A phenylalanine on a helix, flanked by charged residues, marks the binding site on this target, a DUF1476 domain-containing protein from Aurantimonadaceae. The binder is a nanobody.

Target sequence: MSLNDRGHDHEGRYAHDEERKFRIEARATKLLGLWAAGKLGKTGTDGEAYAAQLVNLDLGAAGPQDVFARIRADFDAAGVQQSDHQIERHRTECLEEAEKQVAAS

Starting nanobody: EVQLVESGGGVVQPGGSLRLSCAASGFTSNINIMYWYRQAAGIERELIASIFQNGRTYYVDSVKGRFTISRDNSENTMYLQMNSLRAEDTGLYYCARAELDLGPGPFGSFNGDPYWGQGTLVTVSS

That phenylalanine is the target's Phe22, and all three of the nanobody's binding loops, CDR1 to CDR3, touch it. Residues are numbered sequentially along each chain, not by an antibody scheme. Nothing here is measured; every structure and outcome is a computed prediction. Each round changes the incumbent, the best design so far, and is judged against it.

## Round 1

What happens with N54Y+P114D, one change in CDR2 and one in CDR3?

Result: The pair ranks far worse. In the incumbent, Asn54 rests against target Leu59, while Pro114 has no lasting contact. The variant cannot be placed reliably on the target, so contacts cannot tell us which change is responsible.

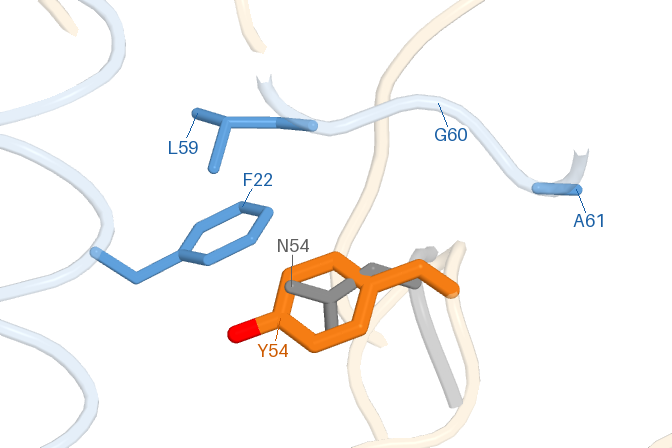
N54Y overlaid on the earlier pose, with the old side chain gray, the new one orange and target Phe22, Leu59, Gly60 and Ala61 blue. Dashes in these pictures mark polar contacts in a single prediction; the text follows the consensus of the predictions, so the two can differ.

## Round 2

And if two CDR3 prolines are replaced, with P104R+P114L?

Result: The pair is predicted to be tolerated. Binder Arg104 only grazes target Glu48, much as the proline does, and position 114 stays out of the interface. The pose shifts without net benefit, so the incumbent stays.

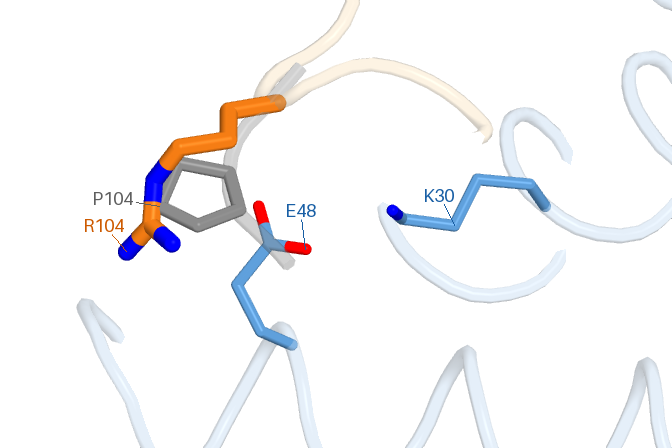
P104R beside target Lys30 and Glu48.

## Round 3

How much does one carbon matter, as in I33V in CDR1?

Result: Predicted affinity decreases. Binder Ile33 spans target Glu19 and Phe22, whereas valine reaches only Phe22, and the pose moves. The extra carbon probably helps seat the nanobody on the helix.

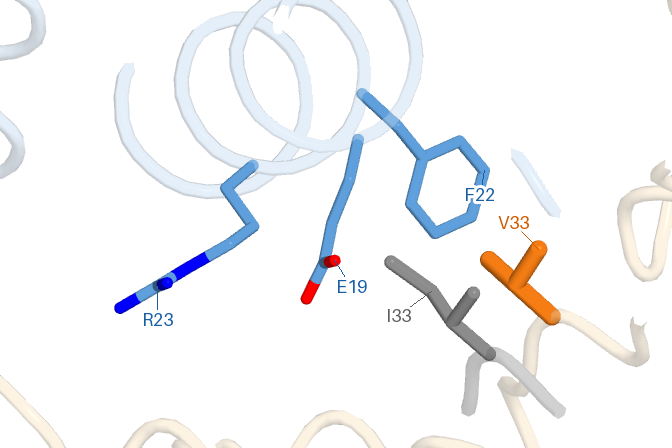
I33V with target Glu19, Phe22 and Arg23.

## Round 4

What does a negative charge do in CDR3, with G105D?

Result: The ranking hardly moves. Binder Gly105 skims target Lys30, and the aspartate skims both Arg27 and Lys30. The charges are complementary, but no salt bridge forms, and the change is not kept.

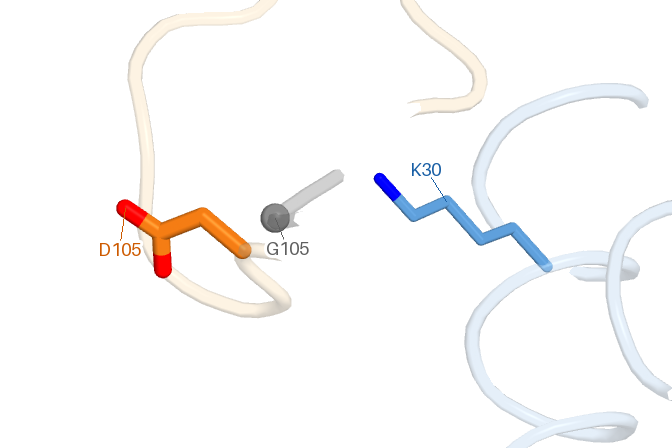
G105D near target Lys30.

## Round 5

How does Y58R fare, trading a CDR2 ring for a positive charge?

Result: It underperforms in silico. Binder Tyr58 lies against target Ala15; the arginine instead contacts target Tyr14 and forms a salt bridge with Glu18. Binder Arg56 loses its own bridge to Glu18, however, so the new pairing seems merely to replace an old one, while binder Ile31 loses Phe22.

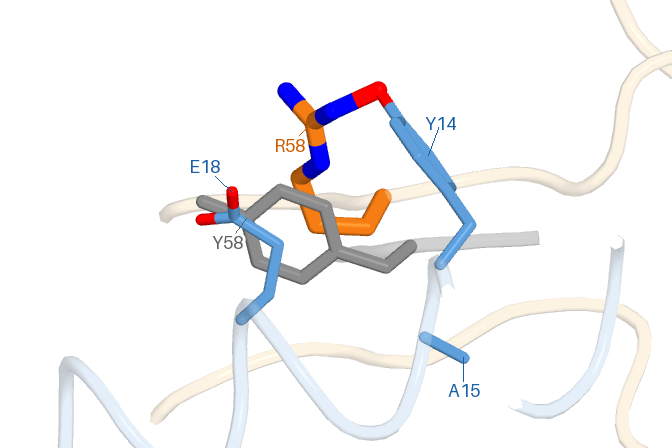
Y58R with target Tyr14, Ala15 and Glu18.

## Round 6

What follows when L100Y puts an aromatic ring in CDR3?

Result: The change is predicted to weaken binding. Binder Leu100 sits against target Phe22 and Arg23, and tyrosine gives up both for Ala26. A long, flat side chain may fit this part of the helix less well than a branched one.

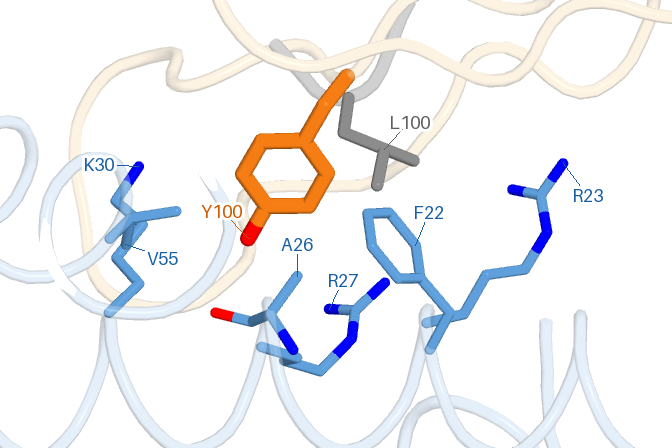
L100Y among target Phe22, Arg23, Ala26 and their neighbours.

## Round 7

What about P106L, further along the same loop?

Result: Predicted affinity is essentially unchanged. Binder Pro106 touches target Gln101. In a shifted pose, leucine meets target Leu31 and Leu34, and its backbone hydrogen-bonds to Arg27 and Gln101. The contacts do not explain why this brings no gain, and the proline stays.

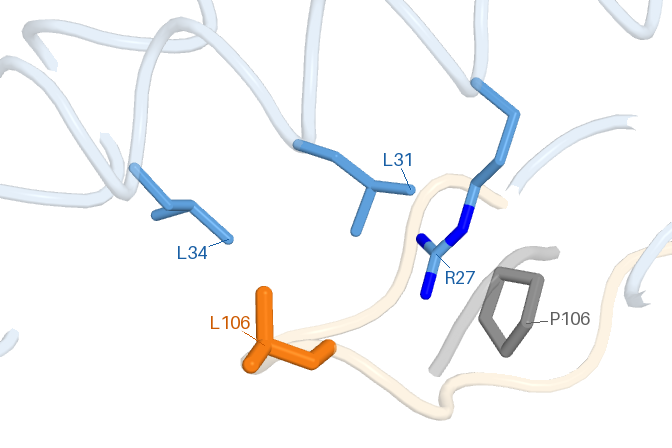
P106L with target Arg27, Leu31 and Leu34, the old binder overlaid on the new pose.

## Round 8

How does a more flexible hydrophobic side chain compare, with L102M?

Result: The variant ranks level with the incumbent. Binder Met102 keeps the leucine's contact with target Val55 and adds packing and a backbone hydrogen bond with Lys30. Either residue apparently serves the hydrophobic patch, and leucine is retained.

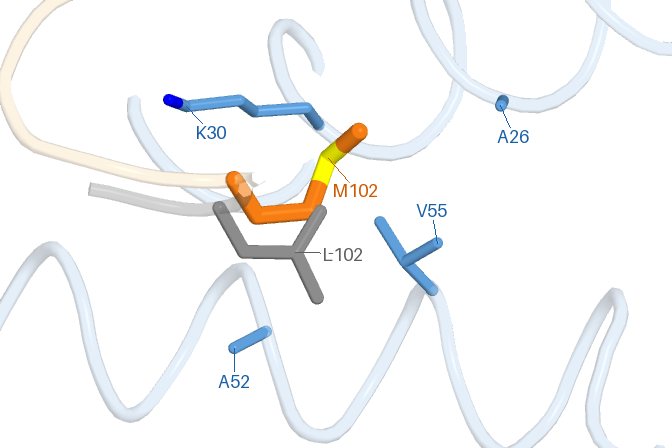
L102M with target Ala26, Lys30, Ala52 and Val55.

## Round 9

Back at position 100, what does L100W do?

Result: It is predicted to be severely damaging. Binder Leu100 contacts target Phe22 and Arg23, but the tryptophan variant yields no trustworthy pose to compare. Taken with the tyrosine, this suggests that the position suffers more as aromatic bulk grows.

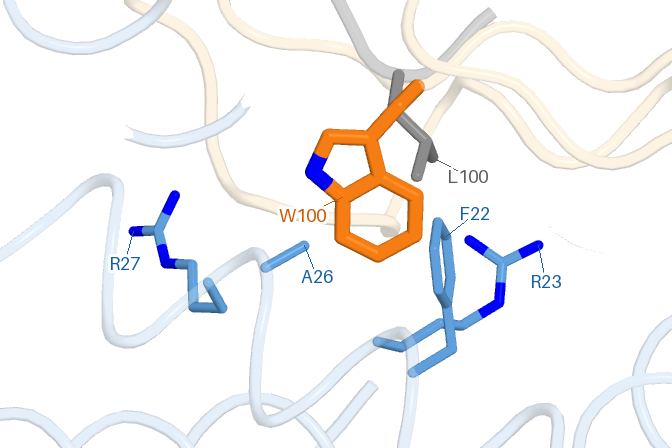
L100W with target Phe22, Arg23, Ala26 and Arg27.

## Round 10

Does a neutral polar side chain, G105Q, behave differently from the earlier aspartate?

Result: It too is predicted to be tolerated. Binder Gly105 only brushes target Lys30, and glutamine finds no steady partner. A side chain here seems to have little to do, and the starting design remains the incumbent.

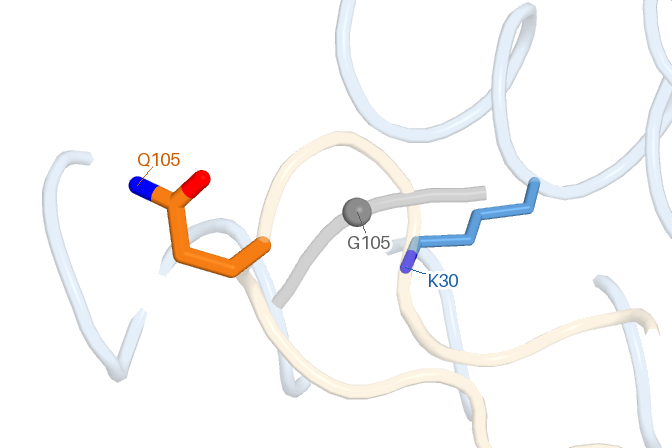
G105Q near target Lys30.

## Round 11

What comes of shortening a CDR2 side chain with Q53T?

Result: The variant ranks better and becomes the incumbent. Binder Gln53 touches target Gly60, while threonine lies against both Gly60 and Ala61. A shorter residue plausibly fits closer to this target loop, whose small residues leave its backbone accessible. In CDR3, Phe110 also takes over from Phe107 against target Val102.

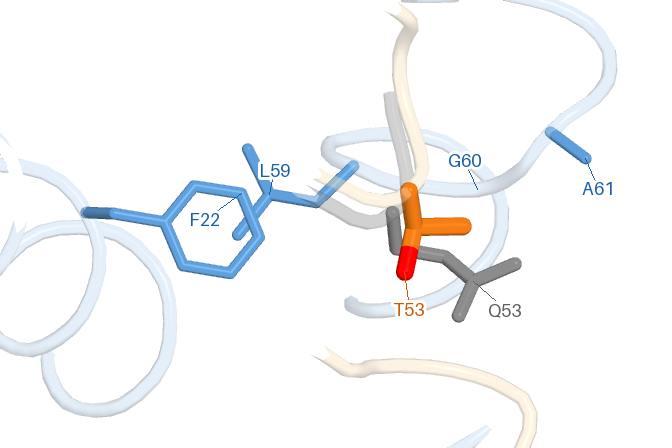
Q53T with target Phe22, Leu59, Gly60 and Ala61.

## Round 12

And if a CDR1 amide becomes an acid, with N30D?

Result: The two designs perform alike in silico. Both binder residues make only glancing contact with target Asn56, so the charge probably has little to act on. Asparagine stays.

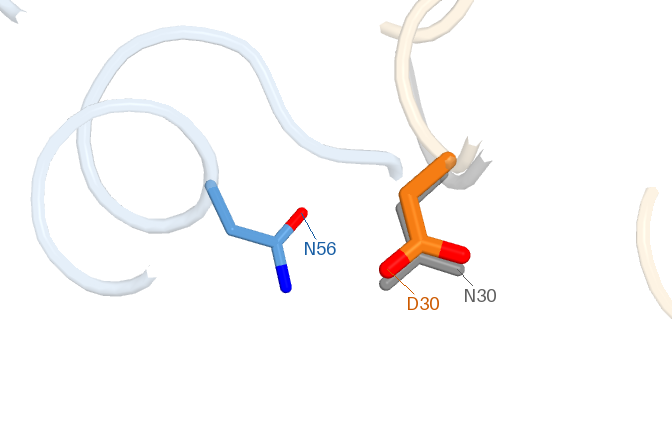
N30D beside target Asn56.

## Round 13

What should we expect from I33V+F110R?

Result: Predicted affinity decreases. Binder Val33 again loses target Glu19. Binder Phe110 leans on target Arg27 and Val102, whereas the arginine scarcely reaches Arg23. Since I33V already underperforms alone, we cannot assign a separate cost to F110R.

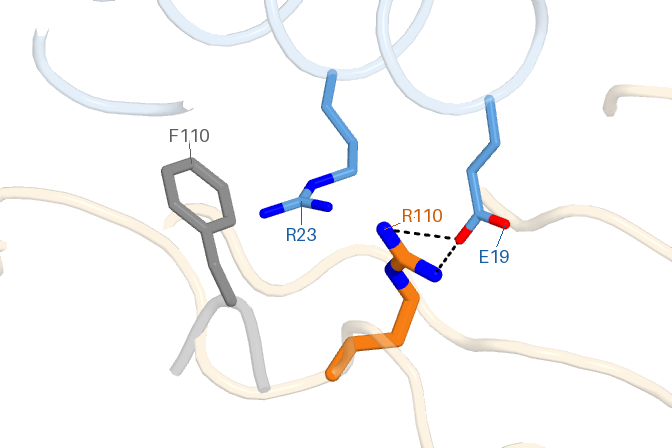
F110R with target Glu19 and Arg23, the old binder overlaid on the new pose.

## Round 14

How does the design respond to a large hydrophobic residue in CDR3, with N111F?

Result: It ranks worse. Binder Asn111 has no stable contact in the incumbent, and phenylalanine reaches target Glu19, Phe22 and Arg23. Yet binder Leu100 loses Phe22, and binder Phe110 loses Arg27 and Val102. The ring may win its place at too high a cost to its neighbours.

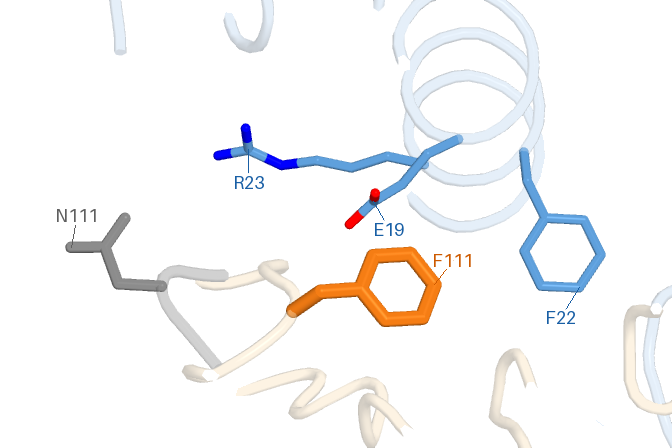
N111F with target Glu19, Phe22 and Arg23, the old binder overlaid on the new pose.

## Round 15

What if T53S removes a methyl group but keeps the hydroxyl?

Result: The change is predicted to strengthen binding, and it is carried forward. Where binder Thr53 rests on target Gly60 and Ala61, serine hydrogen-bonds to the backbone of target Leu59, and its own backbone bonds to that of Ala61. Losing the methyl may let the hydroxyl approach at a better angle.

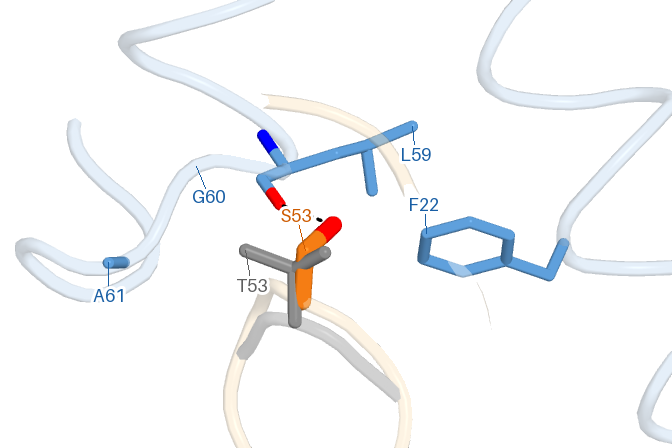
T53S with target Phe22, Leu59, Gly60 and Ala61.

## Round 16

Where does F52L+L102E land, with changes in CDR2 and CDR3?

Result: The pair underperforms in silico. Binder Leu52 keeps target Glu19 and Phe22 but lacks the phenylalanine's contact with Glu18. Binder Glu102 loses target Val55 and the backbone hydrogen bond to Lys30, which it hardly touches despite the opposite charge. CDR2 also loses its hydrogen bonds to target Leu59. Either change, or both, could be responsible.

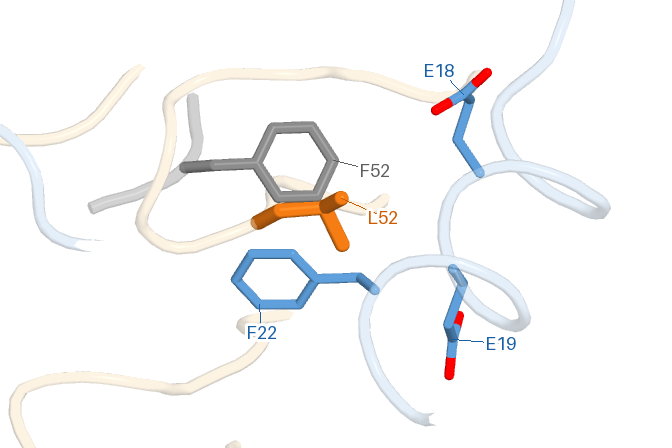
F52L with target Glu18, Glu19 and Phe22.

## Round 17

What happens when two polar CDR3 residues turn aliphatic, with S109A+N111L?

Result: The pair outperforms the incumbent in silico and replaces it. Neither old residue holds a steady contact. Binder Ala109 now nestles against target Arg27 and Lys30, and binder Leu111 covers Glu19, Phe22 and Arg23; their backbones hydrogen-bond to Arg27 and Arg23, respectively. Binder Leu100 moves over to target Ala26.

Long charged side chains have hydrocarbon stems, which may explain why nonpolar residues suit this surface. Leucine meets the same partners as the earlier phenylalanine, perhaps with a better shape, but neither change is tested alone, so the credit belongs to the pair.

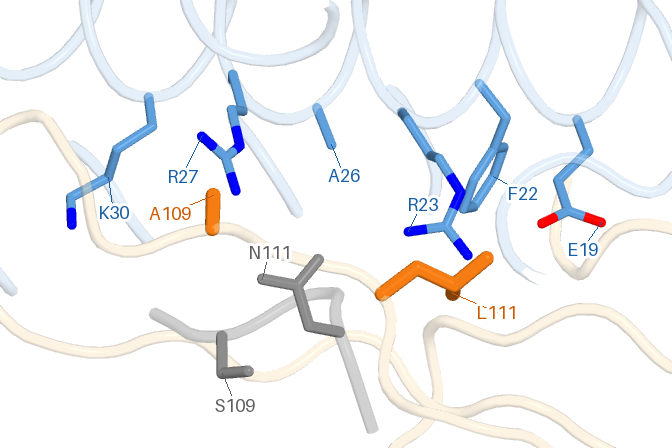
S109A+N111L with target Glu19, Phe22, Arg23, Arg27 and Lys30, the old binder overlaid on the new pose.

## Round 18

How does a larger residue compare at one of those positions, with A109Y?

Result: It is predicted to be damaging. Binder Tyr109 still touches target Lys30 but loses the alanine's packing and backbone hydrogen bond with Arg27. The ring probably keeps the loop from lying close to the helix.

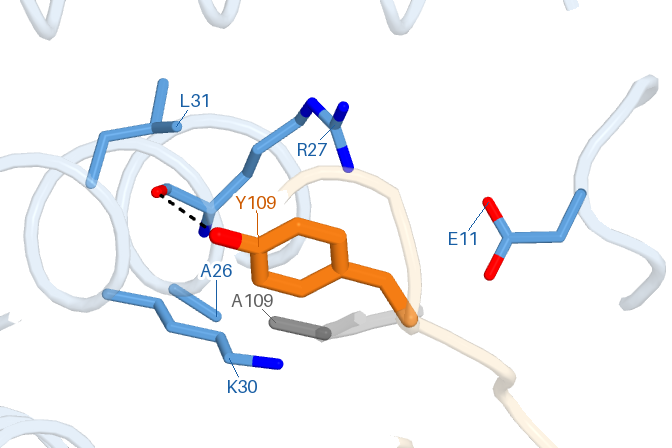
A109Y with target Ala26, Arg27, Lys30 and Leu31.

## Round 19

What does N30S do in CDR1?

Result: Predicted affinity holds steady. In this incumbent, Asn30 shares a backbone-to-backbone hydrogen bond with target Ala61, while serine only brushes Asn56 and Ala61. That bond appears to count for little, and the change is not adopted.

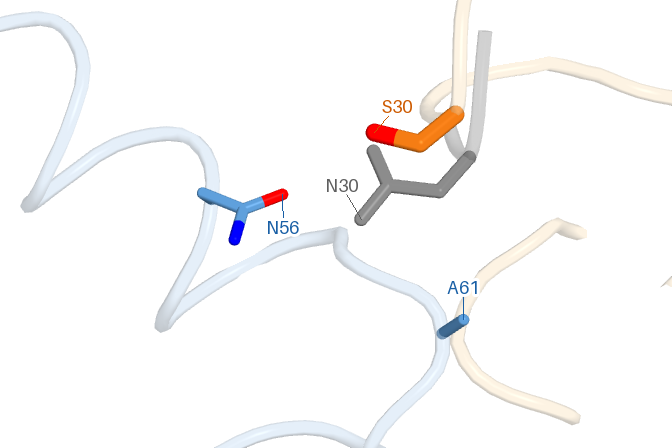
N30S beside target Asn56 and Ala61.

## What does this target want?

The best design comes from round 17 and ranks far better than the start. It carries Q53S+S109A+N111L, with the serine reached by way of threonine.

Final nanobody: EVQLVESGGGVVQPGGSLRLSCAASGFTSNINIMYWYRQAAGIERELIASIFSNGRTYYVDSVKGRFTISRDNSENTMYLQMNSLRAEDTGLYYCARAELDLGPGPFGAFLGDPYWGQGTLVTVSS

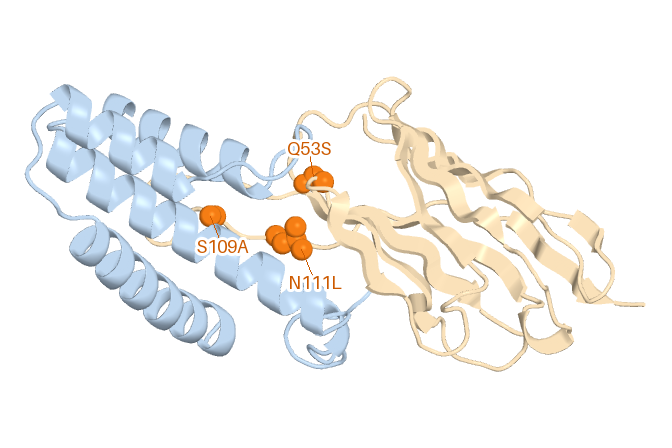
The final complex, with the target pale blue, the binder pale orange and the side chains that differ from the start as orange spheres.

The predictions favor a fitted hydrophobic cover around target Phe22, made of binder Ile31, Ile33, Phe52 and Leu111, with isoleucine preferred to valine at 33. Along the helix, they favor leucine at binder position 100, a small residue such as alanine at 109 against target Arg27 and Lys30, and leucine or methionine at 102 against target Val55. In CDR2, they prefer serine at 53, bonding to the backbone of target Leu59, and tyrosine over arginine at 58.

They disfavor aromatic bulk at binder positions 100, 109 and 111, and give no reward for the changes tried at 30, 104, 105 and 106. No variant that adds a charge ranks better. For the target's basic residues Arg23, Arg27 and Lys30, the predictions instead favor hydrogen bonds from the CDR3 backbone, with compact nonpolar side chains lying alongside.